Client: What surface does my 70-residue minibinder cover on this protein-tyrosine-phosphatase from Gammaproteobacteria?

The target is: MFGLVKPAQPNLITSIPVPGSVGCMGLVGCPGTRVEQPGAPSRKFLGADVQEIQNWGANGVVCLVEPHELKMHKVEELPALVTSAGMWWKHLPIIDRDIPNQEFENVWAVEGERIRHALRIGERVIIHCYAGLGRTGMIAARILVEMGIDPERAIRIVRAENRRRIQTKSQANFVRSCFSLVGHT

The starting binder is: DKDEEVMKEFKKEREKINTQKDAVKYAKEVLKESPVVAQFAVIYFITKFFPQGISEETKEGFLEVLELAQ

In silico complex, binder last:
Amino acid sequence: MFGLVKPAQPNLITSIPVPGSVGCMGLVGCPGTRVEQPGAPSRKFLGADVQEIQNWGANGVVCLVEPHELKMHKVEELPALVTSAGMWWKHLPIIDRDIPNQEFENVWAVEGERIRHALRIGERVIIHCYAGLGRTGMIAARILVEMGIDPERAIRIVRAENRRRIQTKSQANFVRSCFSLVGHT
Amino acid sequence: DKDEEVMKEFKKEREKINTQKDAVKYAKEVLKESPVVAQFAVIYFITKFFPQGISEETKEGFLEVLELAQ
């Protein structure tokens, strides 16, 4: 028993409710990055991890991983696998352990509303970065704030199942600087 | 705080709840203590029963909880 090396656990999908909808966000680490045995290639588990997302009931996937990270971890096939499984895919990269830059904000002006609309009509949306903690937690909390949740409550909701969601002080402060978009039509 | 305590209890109790009828009953009971945790419970059970399909009665019960939690 004591000599047995345990493999890394599969990425657990955390379901986060959104206001007034049966839709939800699913927070998870990057598909294909779990290691069941030392040295196992990430490509071996990529298909199984995408299937777990599909079995969770995802309508779409928001990827916050930068292109060089996808290449480094050999998961560049991820968009094709997600769309082949019948899910939509959006790529909104954020620098690891950082907050959104201006390029992200320009894209978010359109894509943020599309994501919030999907959630309002009951869709189930996966949001992932590499670990599923910092960048993922920050953007999930931002979405809650934009949908009308107080920033401190949004942070607590995102951390309710995993207290490590939102990793840096600057990421938490970014969430606190977000504001509701409810009633602005 | 209270929401954290109710959440801890929910994490323990949710594994014991295996029917749609019991899930709706549980979500309604949790709503009395924490609207936030009730929303988590509804989403958890929708996810759990997603493969089998959710009855119209259960959908109505979950929607009632979500509406009252706002």
């Amino acid at each position: 028993m004591f000599g047995l090396v345990k493999p890394a656990q599969p990425n657990l999908i955390t379901s986060i409710p959104v206001p007034g909808s049966v839709g939800c966000m699913g927070l998870v680490g990057c598909p294909g990055t779990r290691v069941e045995q030392p040295g196992a290639p990430s490509r071996k588990f990529l298909g199984a991890d995408v299937q777990e997302i599909q079995n969770w009931g995802a309508n779409g996937v928001v990827c916050l991983v930068e292109p060089h990270e996808l290449k480094m971890h050999k998961v560049e096939e991820l968009p094709a696998l997600v769309t082949s499984a019948g899910m939509w895919w959006k790529h909104l990269p954020i620098i690891d352990r950082d907050i959104p830059n201006q390029e992200f904000e320009n894209v978010w002006a359109v894509e943020g509303e599309r994501i919030r609309h999907a959630l309002r009509i009951g869709e189930r949306v996966i949001i992932h970065c590499y670990a599923g903690l910092g960048r993922t937690g920050m953007i999930a909390a931002r979405i809650l704030v934009e949908m009308g949740i107080d920033p401190e409550r949004a942070i607590r909701i995102v951390r309710a199942e995993n207290r490590r969601r939102i990793q840096t002080k600057s990421q938490a402060n970014f969430v606190r600087s977000c504001f509701s978009l409810v009633g602005h039509t | 705080d209270k929401d954290e305590e109710v959440m801890k209890e929910f994490k323990k109790e949710r594994e014991k709840i295996n029917t749609q009828k019991d899930a709706v009953k549980y979500a309604k009971e949790v709503l009395k203590e924490s609207p936030v945790v009730a929303q988590f419970a509804v989403i958890y059970f929708i996810t759990k029963f997603f493969p089998q399909g959710i009855s119209e009665e259960t959908k109505e019960g979950f929607l009632e909880v979500l509406e009252l939690a706002q």

Consultant: It covers a largely hydrophobic patch with charged edges. The target's I16, P17, V22 and C24 come from strands and a loop, and its I157 and A160 from a helix. Binder helix 3 lies across them through Q39, F40, I43 and I46, with T47 reaching target W56 and R124. Helix 1 forms salt bridges to target E161 and R163, while helix 4 rests on target V22. These structures are computed, so every effect on binding is a prediction, not a measurement.

Client: What does F40→M do, in helix 3?

Consultant: Predicted binding is greatly reduced. The phenylalanine sits against target I16, P17, I157 and A160, whereas the methionine variant cannot be placed reliably. A flexible chain probably fills that space less well than a flat ring. The starting design remains the parent sequence, on which the next variant is built.

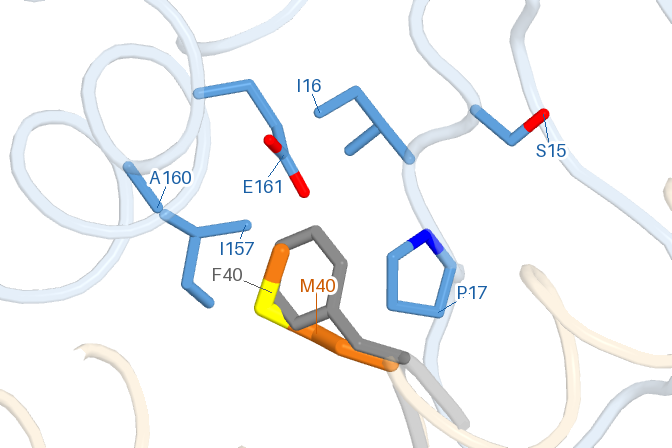
F40→M, with the old side chain gray, the new one orange, and target I16, P17, I157 and A160 among the residues in blue. Throughout, dashed lines are the polar contacts of just the one model drawn; the text counts only contacts that most of the models share.

Client: And Q70→H, at the binder's C-terminus?

Consultant: Predicted binding is essentially unchanged. Glutamine touches target G20; histidine also reaches P19, and a salt bridge appears between binder D3 and target R153. These additions bring no evident benefit, so Q70 stays.

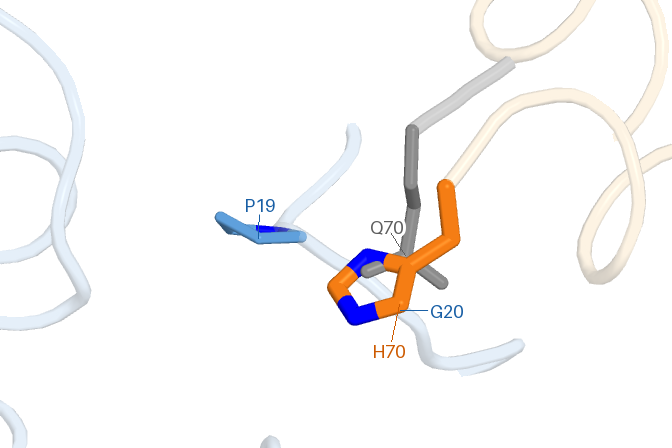
Q70→H beside target P19 and G20.

Client: How about F50→K, toward the end of helix 3?

Consultant: By the model, this variant is much more likely to bind. Both side chains lie against target G57, so the contacts do not explain the gain. Lysine may simply suit a partly exposed edge better than an aromatic ring. K50 joins the parent sequence.

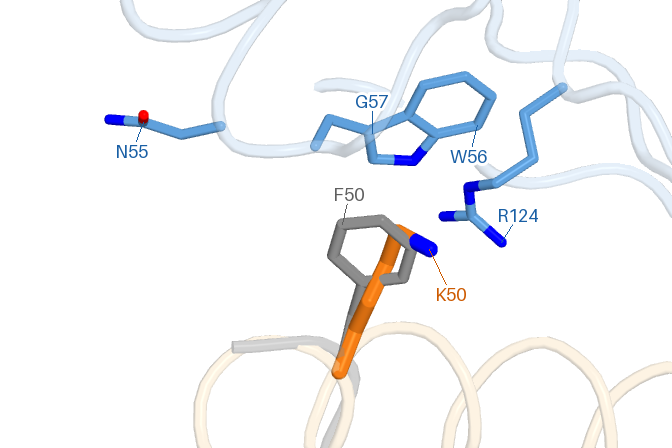
F50→K near target N55, W56, G57 and R124.

Client: What happens with K11→I, in helix 1?

Consultant: Predicted binding is reduced. Isoleucine still touches target E161, but its hydrocarbon side chain cannot make lysine's hydrogen bond to the backbone of target A160. Binder L63 also loses contact with target V22. Either loss could contribute, and K11 is retained.

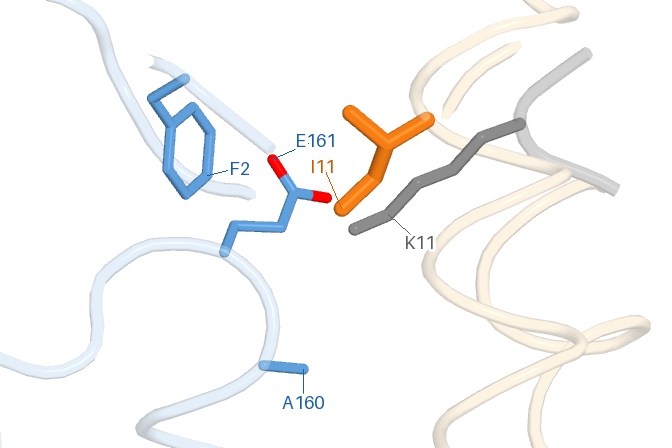
K11→I with target F2, A160 and E161.

Client: And R14→Y, one turn further along?

Consultant: The model makes it far less likely to bind. Arginine forms a salt bridge with target E161, which neutral tyrosine cannot replace, and the variant has no dependable binding position. The charge pair plausibly helps anchor helix 1 in this arrangement. The parent sequence keeps R14.

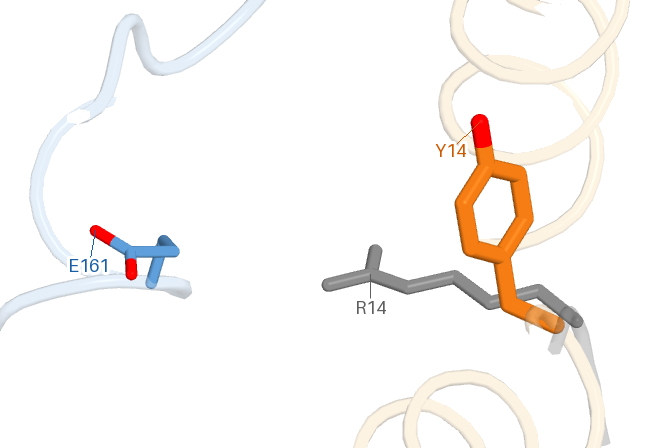
R14→Y next to target E161.

Client: What about I43→G, in the middle of helix 3?

Consultant: Predicted binding is improved, and G43 is carried forward. Isoleucine presses against target P17, V22 and C24, while glycine only grazes S15, P17 and C24. The binder shifts as a whole: its D3 gains a salt bridge to target R156, its V36 meets that same arginine, and its F40 leaves target P17 and gains T14.

The shift costs the hydrogen bond from binder K11 to target A160 and the bridge from binder R14 to target E161. Glycine usually destabilizes a helix, so I infer that removing the side chain allows a better overall fit that outweighs these costs.

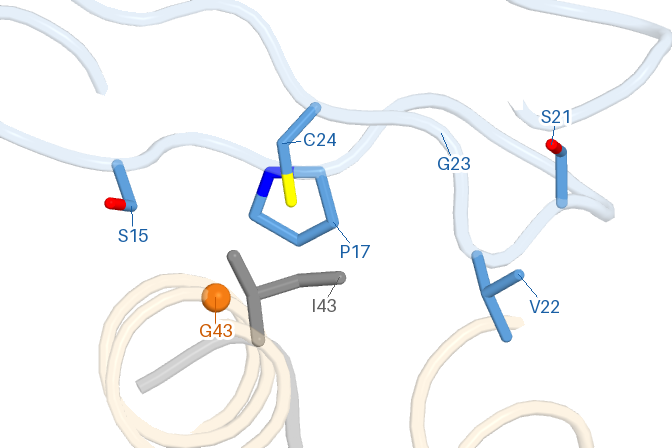
I43→G among target S15, P17, V22 and C24.

Client: How does T47→D fare, a turn along the same helix?

Consultant: Predicted binding is sharply reduced. Threonine hydrogen-bonds to target S15 and R124 and rests against the arginine. Aspartate keeps the S15 bond and forms a salt bridge with R124, while binder L63 regains target V22. Those contacts do not account for the drop, although stripping water from a carboxylate may be costly in this setting. T47 stays.

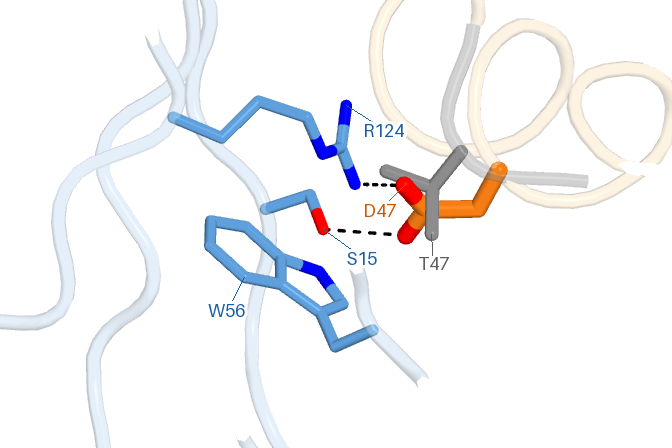
T47→D with target S15, W56 and R124.

Client: And D3→S, near the start of helix 1?

Consultant: This variant is much less likely to bind, by the model. Aspartate's bridge to target R156 disappears, serine finds no lasting partner, and binder E4 loses its bridge to target R163 as well. The neighboring acids seem to secure this end of the helix together, and D3 is kept.

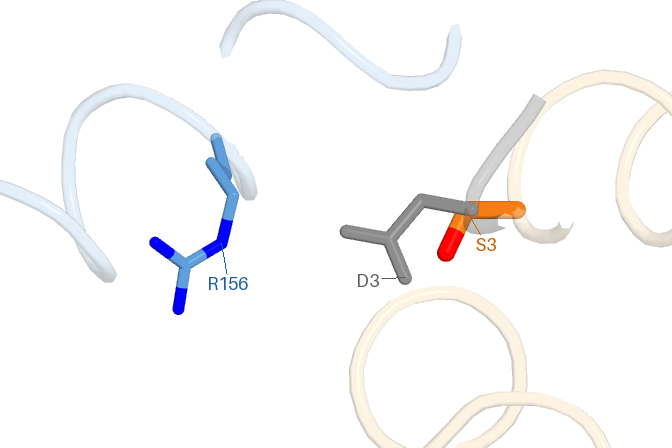
D3→S beside target R156.

Client: What does T47→F give?

Consultant: A large reduction in predicted binding. Phenylalanine cannot supply threonine's hydrogen bonds to target S15 and R124, and no convincing complex emerges. The ring is probably too bulky and nonpolar for this site, so the substitution is dropped.

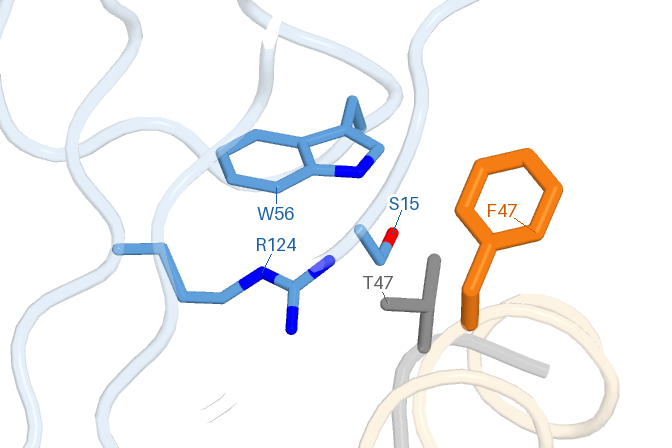
T47→F near target S15, W56 and R124.

Client: What about G43→S?

Consultant: Predicted binding is strongly reduced. Glycine skims target S15, P17 and C24, but with serine the binder's placement becomes uncertain. The shifted helix may leave no room for even a small side chain. Isoleucine fits the earlier arrangement, but serine presumably lacks the hydrophobic bulk to support that alternative. G43 stays.

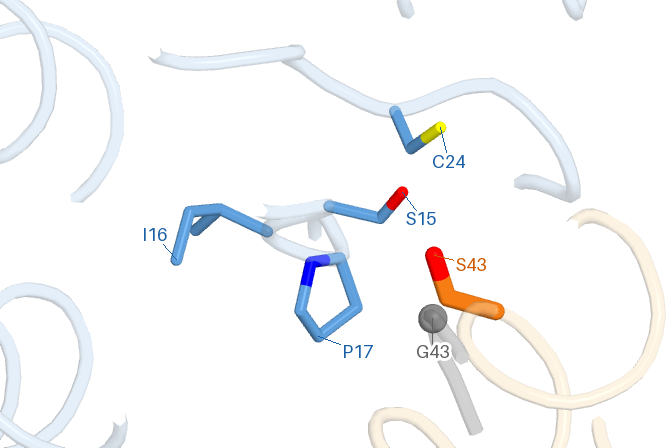
G43→S facing target S15, I16, P17 and C24.

Client: And G43→Y, at the same position?

Consultant: It too is far less likely to bind, according to the model. There is no trustworthy structure from which to read new contacts, but tyrosine would probably collide with the target around S15, P17 and C24, where glycine sits. The parent sequence stays as it is.

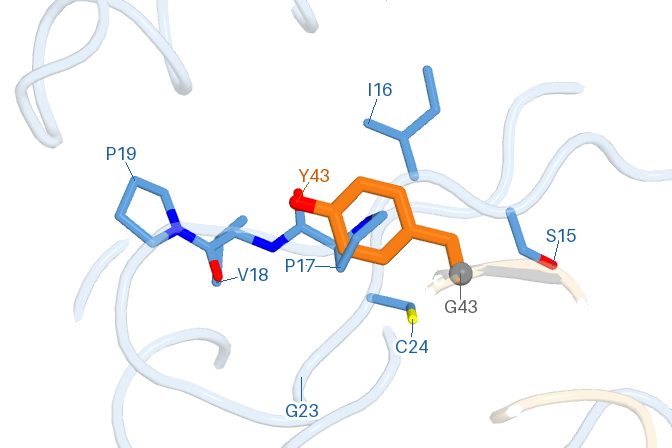
G43→Y laid onto the parent sequence's pose, with target S15, I16, P17 and C24.

Client: What happens with Q39→W, also in helix 3?

Consultant: Predicted binding is greatly improved. In the parent sequence, glutamine lies against only target I157. Tryptophan keeps that contact, spreads across target P17, V18, P19 and I149, and hydrogen-bonds to the P17 backbone. Binder Q70 also picks up target I149. The indole appears well matched here, with a broad face to span the hydrophobic surface between loop and helix, and an NH for a backbone carbonyl. W39 enters the parent sequence.

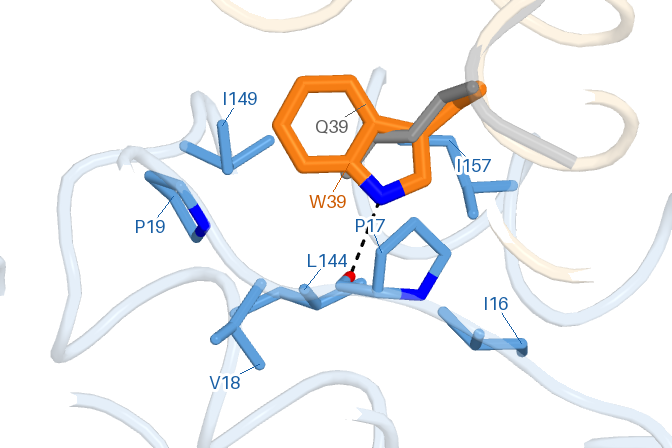
Q39→W among target P17, V18, P19, I149 and I157.

Client: How about P51→K, late in helix 3?

Consultant: The variant is about as likely to bind as before, by the model. Proline has no persistent target contact, and lysine only brushes target N55. The position looks peripheral, and P51 remains.

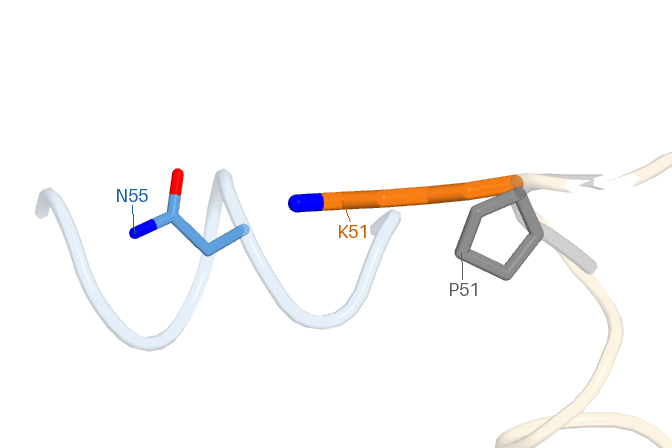
P51→K near target N55.

Client: And I46→V, in the same helix?

Consultant: Predicted binding stays about level. Isoleucine touches target V22 and C24, while the shorter valine holds only V22. That suggests the reach to C24 is dispensable, though I46 stays in the parent sequence.

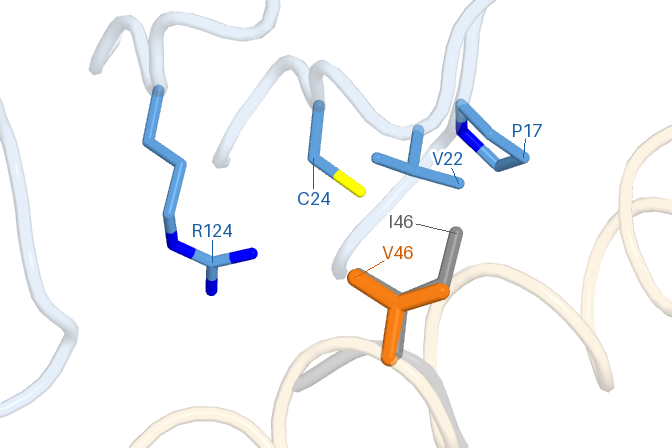
I46→V with target P17, V22, C24 and R124.

Client: What does T47→D do in the present parent sequence?

Consultant: This time predicted binding is roughly unchanged. Aspartate again keeps the hydrogen bond to target S15 and replaces threonine's R124 contacts with a salt bridge, but it now also hydrogen-bonds to target W56. Elsewhere, binder D1 pairs with target R156 and binder P35 meets target R153, while binder K50 sits near the like charge of target R124.

Only W39 distinguishes this variant from the earlier aspartate one, so its added anchoring may make the substitution tolerable. An outcome on one background need not hold on another. T47 is retained.

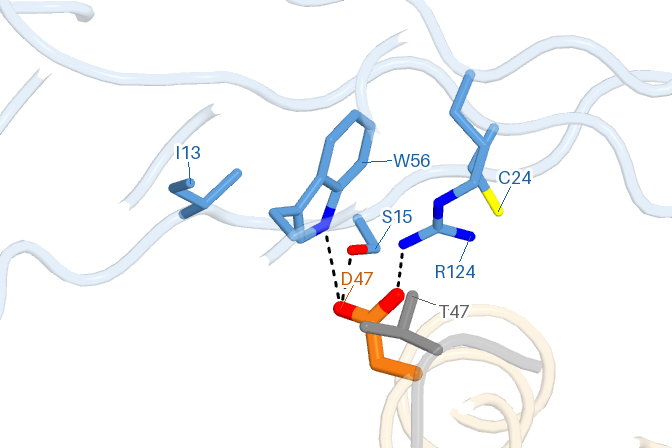
T47→D alongside target S15, C24, W56 and R124.

Client: What about E13→K, in helix 1?

Consultant: The model shows no real change in binding. Neither side chain makes sustained contact with the target, which probably explains why reversing the charge matters so little. The binder keeps E13.

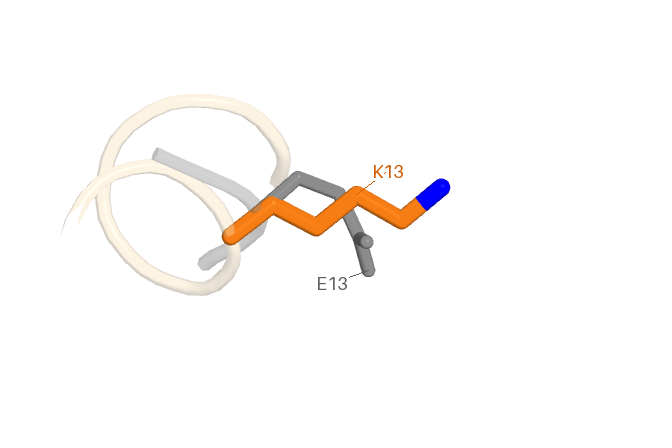
E13→K, with no target residue close enough to be drawn.

Client: And D3→E?

Consultant: Predicted binding is much the same. Glutamate preserves aspartate's salt bridge to target R156. Taken with the serine variant, this suggests that negative charge matters more here than side-chain length. D3 stays.

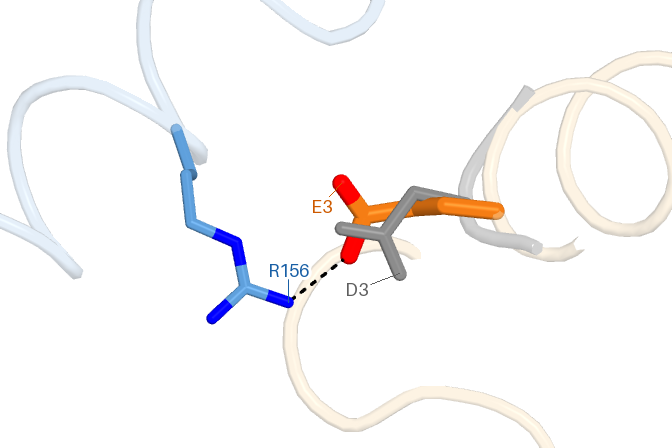
D3→E next to target R156.

Client: Which design comes out best overall?

Consultant: The one carrying Q39→W + I43→G + F50→K. Its predicted binding is greatly improved over the start, and its interface is modeled with confidence.

Its sequence is: DKDEEVMKEFKKEREKINTQKDAVKYAKEVLKESPVVAWFAVGYFITKFKPQGISEETKEGFLEVLELAQ

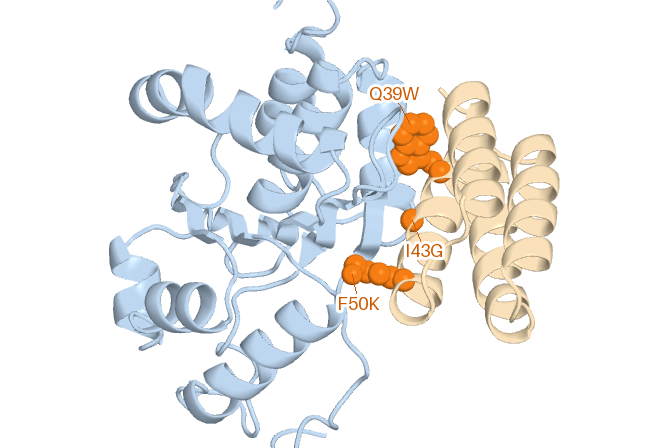
The whole final complex, with the target pale blue, the binder pale orange, and side chains that differ from the start as orange spheres.

Client: So what does this target want from a binder?

Consultant: The predictions favor a closely fitting helix 3. That means tryptophan at binder position 39, spanning the target from P17 to I149 and I157, and glycine at 43. Phenylalanine is preferred to methionine at 40, though that comparison precedes the shift. Position 46 accepts isoleucine or valine against target V22, threonine suits 47 beside target S15 and R124, and lysine is favored over phenylalanine at 50.

Around that core, they favor an acid at binder position 3 for target R156. Binder E4 pairs with target R163, binder M7 covers target A160 and E161, and helix 4 lines the target's P17 to V22 stretch, though no variant changes those binder residues directly.

The predictions argue against serine or tyrosine at binder position 43, an aromatic ring at 47, and loss of the charge at 3. Aspartate at 47 is at best neutral. Replacing binder K11 or R14 is unfavorable in the original arrangement, but their bonds to the target vanish after the shift, so judge each substitution against the way the binder currently sits.